Minibinder variants against the CI repressor

The starting design was an 85-residue minibinder that sat against the CI repressor with its second and third helices and a trailing loop. All structures and binding changes here were computed predictions, not measurements.

Target sequence: MNEACERAKQQAGGPSALAKAIGGVTSQAVSQWQRVPANRVLDVERVSGVSRHELRPDIYGPVGQEAAE

Starting binder sequence: QIDPYNPAFGRLLGTIRKARLAAMAGDAKRYRRYNNRAYRYIDRSKKLSHAELQVGIAMLFEIKAKYAKPSWGEDDEKAPADDDN

Computed backbone of the complex, before any changes:
């Protein structure tokens, strides 16, 4: 389980609120995420404020490698 | 960090090409199949660099923006990544 993924759900107001805010996903799918899927990382960052580097360091690298959005 | 000879990157690009061709043809079912497969490769990659992964994501976003129709929906109903745990 990815702590950043769970933090993102909480900061967005829960899985249902996160799913509604990003669109195109069900709250059930969001609730089941163990880590944020690659196609949703940027939407989750936008809604939750949790950095893409925290959500998926395997894709975007560690904190400090981010370019401007 | 892009290695044009990386076989894993070649496989990713081949899958993305299939998604692009399906989207251009208006074939929603094939587009979703190859788009989802490409994202699964990206999600589970252990052989792609950060640059290769991000290029793949950018290409998939471009295909969606240019060719995908809103009525095709987005196919995220399953838990991603290591559901094959």
């Amino acid at each position: 389980m990815n702590e950043a993924c769970e933090r993102a759900k909480q900061q967005a107001g829960g899985p249902s609120a996160l799913a509604k805010a990003i669109g195109g996903v069900t709250s059930q799918a969001v609730s089941q995420w163990q880590r944020v899927p690659a196609n949703r990382v940027l939407d989750v960052e936008r809604v939750s404020g949790v950095s893409r580097h925290e959500l998926r360091p395997d894709i975007y690298g560690p904190v400090g490698q981010e370019a401007a959005e | 960090q892009i290695d044009p000879y990386n076989p894993a990157f070649g496989r990713l690009l081949g899958t993305i090409r299939k998604a692009r061709l399906a989207a251009m043809a208006g074939d929603a079912k094939r587009y979703r199949r190859y788009n989802n497969r490409a994202y699964r490769y990206i999600d589970r990659s252990k052989k792609l660099s950060h640059a290769e992964l991000q290029v793949g994501i950018a290409m998939l976003f471009e295909i969606k923006a240019k060719y995908a129709k809103p009525s095709w929906g987005e196919d995220d109903e399953k838990a991603p990544a290591d559901d094959d745990n």

On binder helix 2, Tyr39, Ile42 and Asp43 gathered around target Ala38. On helix 3, His50, Leu53 and Gln54 lay along the target from Pro57 to Gly61, while the trailing loop reached target residues between Gln32 and Arg40. Each step mutated the parent, meaning the best binder so far.

Step 1 was Asp43Trp/Gln54Trp. Asp43 had a salt bridge to target Arg56, backbone hydrogen bonds to Arg35 and Arg56, and both packing and a hydrogen bond with Ala38. Gln54 bonded to the backbone of target Ile59 and rested on Tyr60. The pair greatly worsened predicted binding, leaving no reliable placement. Bulky rings probably suited these polar sites poorly, though neither was tested alone.

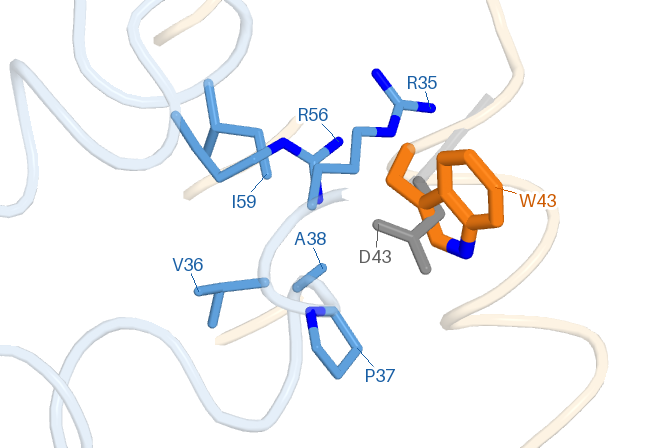
Asp43Trp laid onto the parent's pose near target Arg35, Ala38 and Arg56, with the old side chain gray, the new one orange and target residues blue. The close-ups each come from a single predicted structure, whose polar contacts are dashed; the text counts only contacts that most of the models share.

Step 2, Asp43Trp/Ile57Asn, replaced the same aspartate and an isoleucine that grazed target Ala38, Ile59 and Tyr60. Once both mutations were made, the modelled interaction was severely undermined. The binder again could not be placed with confidence, casting suspicion on the shared Trp43.

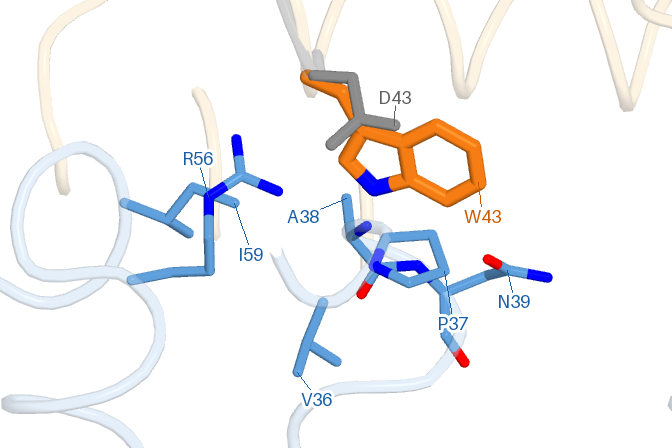
Asp43Trp laid onto the parent's pose, beside target Ala38, Asn39 and Arg56.

Step 3, His50Tyr, changed a residue that hydrogen-bonded to the backbone of target Pro57 and lay against Ile59 and Gly61. In this variant, the predicted interaction was roughly preserved, and the parent stayed. The pose shifted, with Tyr50 against target Asp58, Ile59 and Gly61, suggesting that the hydrogen bond was dispensable.

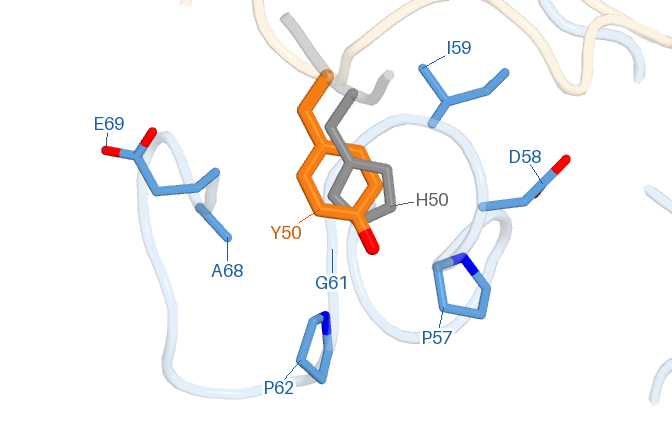
His50Tyr beside target Pro57, Asp58, Ile59 and Gly61.

Step 4, His50Asp/Asp82Ile, changed that histidine and a loop residue with no lasting target contact. Bearing these mutations, the binder was predicted to bind less strongly. Asp50 only skimmed target Pro57 through Gly61, although binder Asp43 gained a salt bridge to target Arg35. A carboxylate near the target's Asp58 may have been unfavorable.

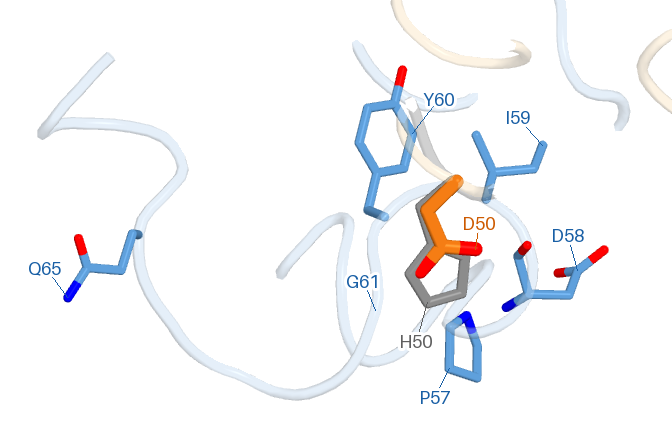
His50Asp with the target stretch from Pro57 to Gly61.

Step 5 was Ile42Val/Glu77Tyr, where Ile42 had rested on target Ala38 and Glu77 had brushed Ala29. In the modelled complex, the variant bound about as favorably as the parent and was not kept. Val42 still met target Ala38, and Tyr77 settled on target Pro37 without evident net benefit.

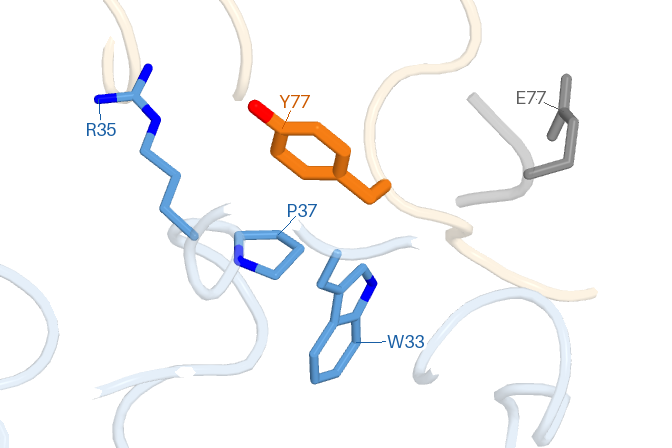
Glu77Tyr near target Trp33, Arg35 and Pro37, with the parent laid onto the new pose.

Step 6, Asp43Tyr/Ala79Gln, replaced the aspartate paired with target Arg56 and an alanine lying on target Gln32. The sequence containing them was predicted to bind far more loosely. No dependable pose emerged, consistent with too little room for a ring at binder position 43, though Gln79 may have contributed.

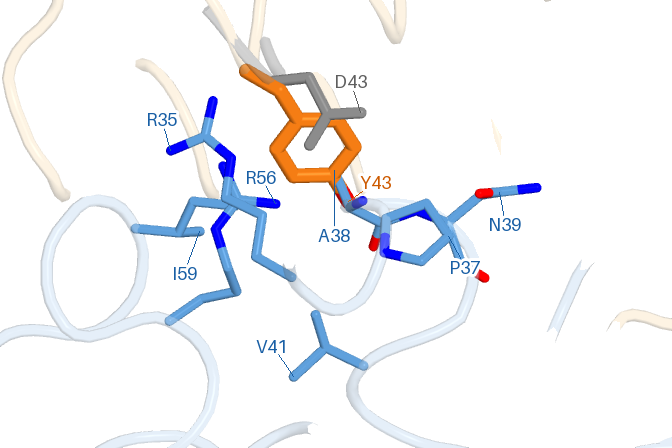
Asp43Tyr laid onto the parent's pose, among target Arg35, Ala38 and Arg56.

Step 7 was Leu53Ile/Asn85Gly. Leu53 had leaned on target Ile59, while Asn85 made no persistent contact. Together the mutations greatly worsened predicted binding, and the binder's placement became uncertain. Isoleucine branches close to the backbone and may have fitted this helical site badly, but no contacts were available to confirm that.

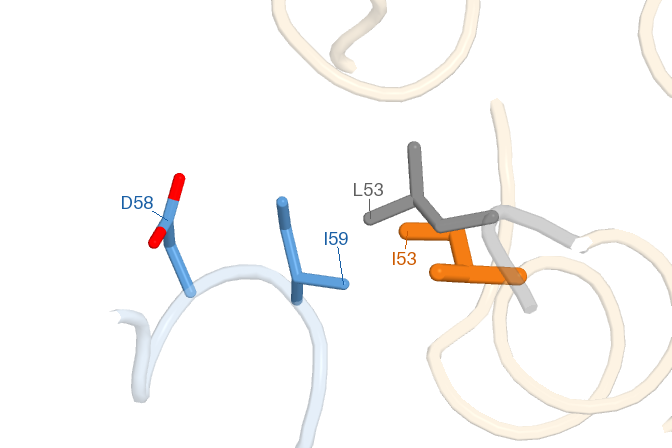
Leu53Ile next to target Asp58 and Ile59.

Step 8, Asp43Gln/Glu77Tyr, changed the aspartate held by target Arg35, Ala38 and Arg56 and the glutamate near Ala29. Once these were made, the computed interaction was undermined. Gln43 kept its contacts with target Ala38 but lost the arginines, and Tyr77 only grazed target Thr26 and Ala29. Binder Ile42 also lost its packing and His50 its hydrogen bond. Glutamine was perhaps too long for the site.

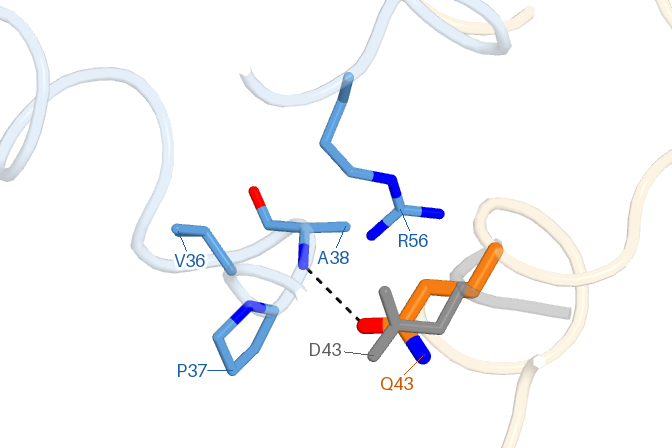
Asp43Gln with target Pro37, Ala38 and Arg56.

Step 9, Tyr39Trp, exchanged the ring lying on target Ala38 and Asn39. In this variant, the predicted interaction was strengthened, and it became the parent. Trp39 covered the same residues, but the pose shifted and binder Asp43 gained a salt bridge to target Arg35. The broader ring probably seated helix 2 better against this target loop.

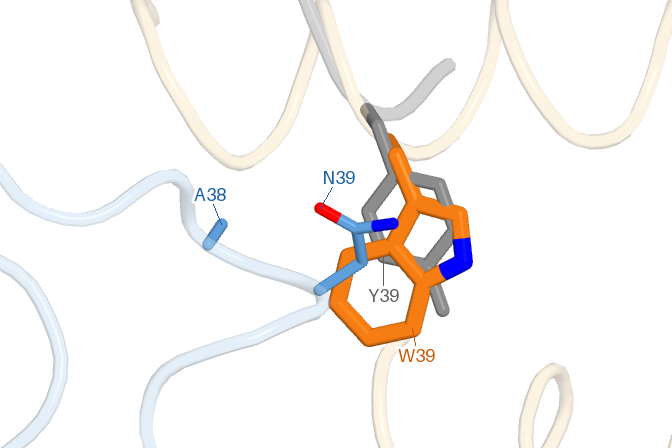
Tyr39Trp against target Ala38 and Asn39.

Step 10, Trp39Tyr/Ile57Met, reverted that tryptophan and changed an isoleucine now resting on target Tyr60. Bearing both, the binder was expected to bind much less strongly. In a shifted pose, Tyr39 retained only target Asn39, while Met57 met target Ala38 and Tyr60. Losing the larger ring likely mattered, and methionine may have added to the cost.

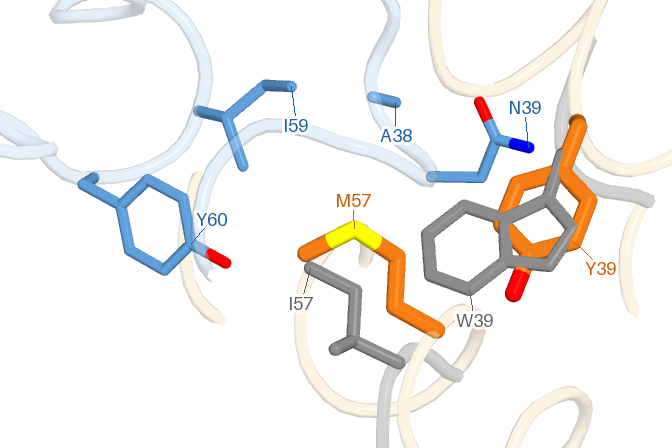
Trp39Tyr/Ile57Met with target Ala38, Asn39, Ile59 and Tyr60.

Step 11 was Asp75Tyr/Asp84Ala. Asp75 had scarcely reached target Gly24, and Asp84 had no regular partner. In the modelled complex, the variant bound more favorably than the parent and replaced it. Tyr75 lay against target Asn39 and hydrogen-bonded to it through its own backbone. The pose moved, bringing binder Glu77 onto target Pro37 and binder Arg44 near the like-charged target Arg35, while binder Phe61 eased off target Leu42. The new loop contacts plausibly helped, though neither mutation was isolated.

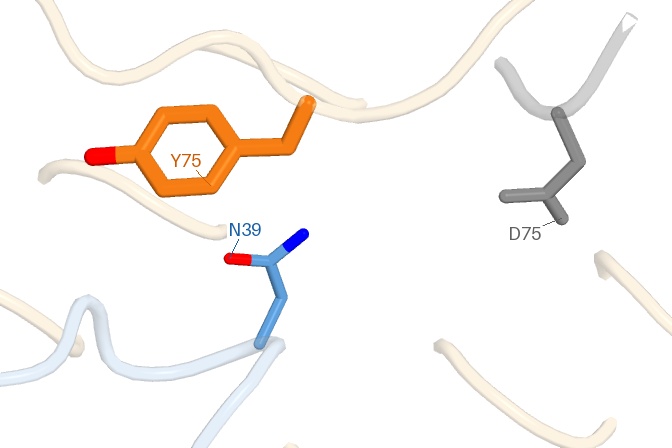
Asp75Tyr beside target Asn39, with the previous parent laid onto the new pose.

Step 12, Asp43Ser/Phe61Ala, shortened the aspartate now salt-bridged to target Arg35 and Arg56 and a phenylalanine brushing target Asn39 and Leu42. This sequence was predicted to bind more loosely. Ser43 hydrogen-bonded to both arginines but lost target Ala38, and Ala61 had no stable contact. New contacts from binder Ile57 and Glu77 apparently could not compensate.

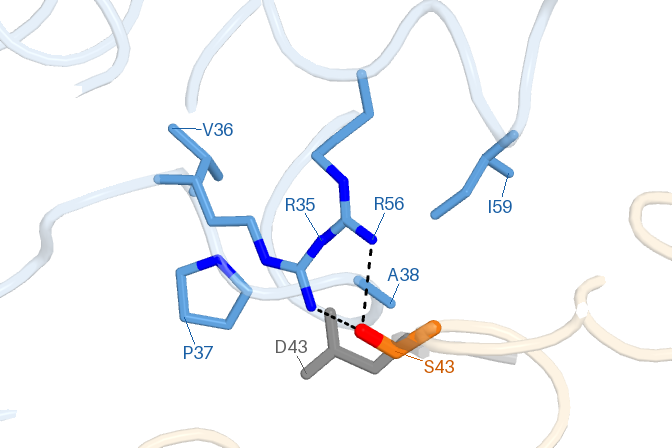
Asp43Ser among target Arg35, Ala38 and Arg56.

Step 13, Asp43Ala, removed the same arginine-bound carboxylate with no accompanying mutation. This worsened predicted binding. Ala43 kept only a backbone hydrogen bond to target Arg56, although binder Glu77 picked up bonds to target Ala38 and Arg56. The aspartate's polar contacts and close fit therefore seemed to matter.

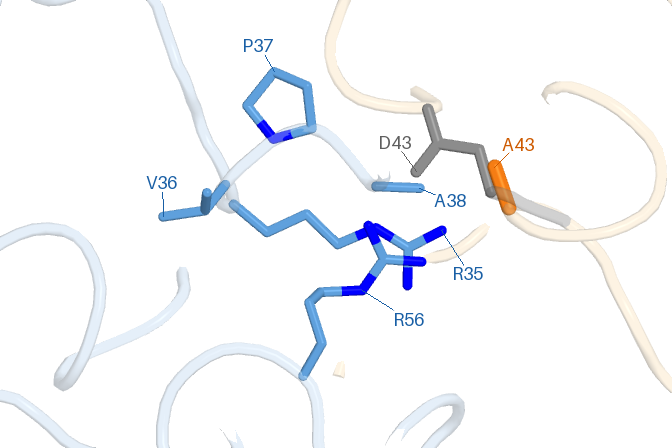
Asp43Ala with target Arg35 through Ala38 and Arg56.

Step 14, Trp39Leu/Glu77Ile, replaced the ring on target Ala38 and Asn39 and the glutamate on Pro37. Once both were made, the modelled interaction was badly undermined. Ile77 still met target Pro37, but Leu39 held only target Asn39, and the pose shifted. Binder Asp43 and Tyr75 lost packing while Ile57 and Glu74 gained some. Leucine was probably too small to stand in for tryptophan.

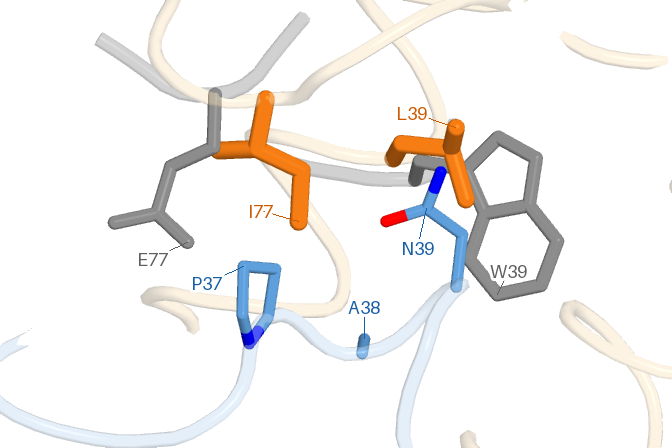
Trp39Leu/Glu77Ile beside target Pro37, Ala38 and Asn39.

Step 15, Asp43Asn, neutralized the residue that bridged target Arg35 and Arg56 and sat on Ala38. In this variant, the predicted interaction was essentially preserved, and the parent stayed. Asn43 lacked the salt bridges but hydrogen-bonded to the same target residues and still packed against Ala38. Size and hydrogen-bond geometry thus appeared more important here than charge.

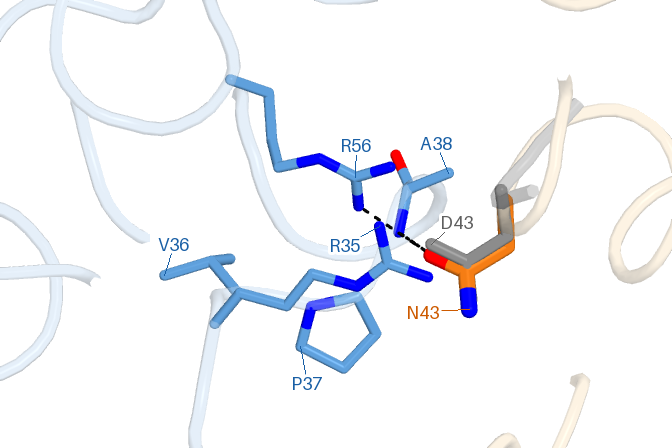
Asp43Asn among target Arg35, Ala38 and Arg56.

Step 16, Tyr5Glu/His50Pro, changed a tyrosine with no sustained contact and the histidine touching target Pro57, Ile59 and Gly61. Bearing these, the binder had about the same predicted strength and was not carried forward. Pro50 only brushed target Asp58 and Ile59, again suggesting that the histidine's contacts contributed little.

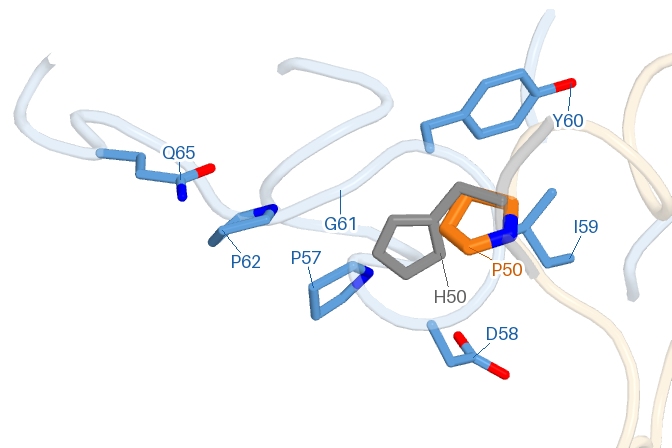
His50Pro along target Pro57 through Pro62.

Step 17, Leu53Asn/Asp82Asn, replaced the leucine on target Ile59 and a loop aspartate without a steady partner. In the modelled complex, the variant bound about as favorably as the parent, which was retained. Asn53 stayed against target Ile59 and bonded to its backbone, while binder Ile42, His50 and Ile57 gained packing on target Ile59 or Tyr60. The contacts did not explain why no gain followed.

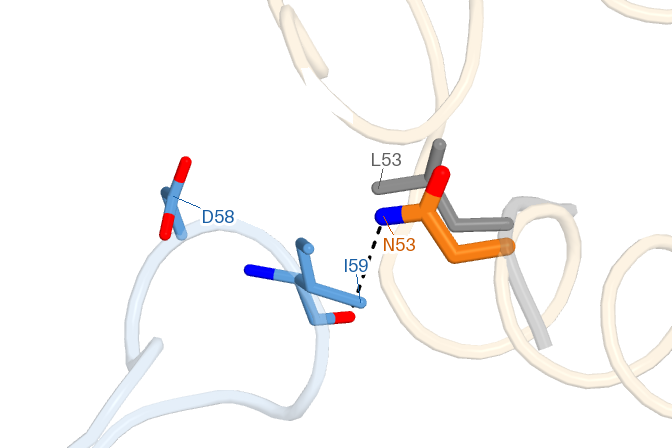
Leu53Asn next to target Asp58 and Ile59.

Step 18, Trp39Phe/Ile42Met, changed the tryptophan on target Ala38 and Asn39 and an isoleucine lightly touching Ala38 and Ile59. The sequence containing them was computed to bind far more loosely. Phe39 kept the same partners, Met42 had no consistent contact, and binder Ile57 and Asp76 gained contacts. These changes poorly explained so large a drop, though a smaller ring may have given less support.

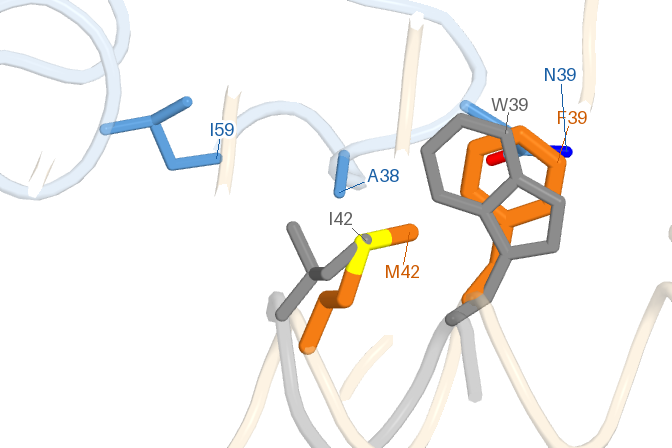
Trp39Phe/Ile42Met with target Ala38, Asn39 and Ile59.

Step 19 was Leu53Lys/Glu77Pro, at residues resting on target Ile59 and Pro37, respectively. The pair improved predicted binding and was kept. Lys53 still lay along target Ile59, adding a salt bridge to Asp58 and a hydrogen bond to that residue's backbone. Pro77 remained on target Pro37, binder His50 gained packing on target Asp58, and binder Arg44 no longer sat close to target Arg35. Lysine plausibly combined nonpolar packing with a complementary charge, and proline may have steadied the loop, but their shares could not be separated.

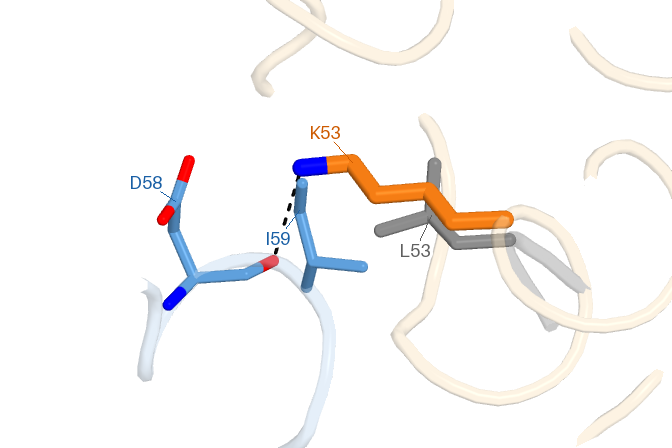
Leu53Lys next to target Asp58 and Ile59.

The best design overall carried Tyr39Trp/Leu53Lys/Asp75Tyr/Glu77Pro/Asp84Ala. It had a confidently modelled interface and was predicted to bind far better than the starting design.

Its sequence: QIDPYNPAFGRLLGTIRKARLAAMAGDAKRYRRYNNRAWRYIDRSKKLSHAEKQVGIAMLFEIKAKYAKPSWGEYDPKAPADDAN

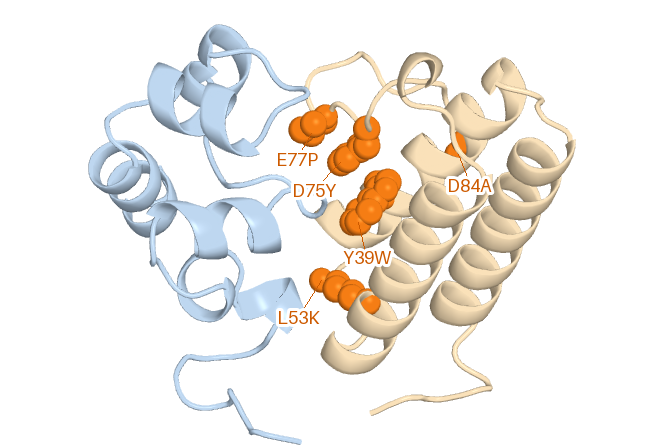
The whole final complex, with the target pale blue, the binder pale orange and side chains that differ from the start as orange spheres.

The predictions favored a binder that covered the target's Arg35 to Asn39 loop and its Arg56 to Gly61 stretch together. On binder helix 2, they favored tryptophan at 39, over target Ala38 and Asn39, and aspartate or asparagine at 43, sized to bond with both the Ala38 backbone and Arg56. On helix 3, the best design had lysine at 53, reaching past target Ile59 to Asp58, and retained Gln54 against target Ile59 and Tyr60. In the binder loop, it had tyrosine at 75 on target Asn39 and proline at 77 on target Pro37. Support for these helix 3 and loop choices came only from paired mutations.

The predictions argued against alanine at binder position 43 and, on paired evidence, against serine, glutamine or an aromatic ring there. They also disfavored side chains smaller than tryptophan at 39 and, more tentatively, isoleucine at 53 and aspartate at the otherwise tolerant position 50, next to the target's acidic Asp58.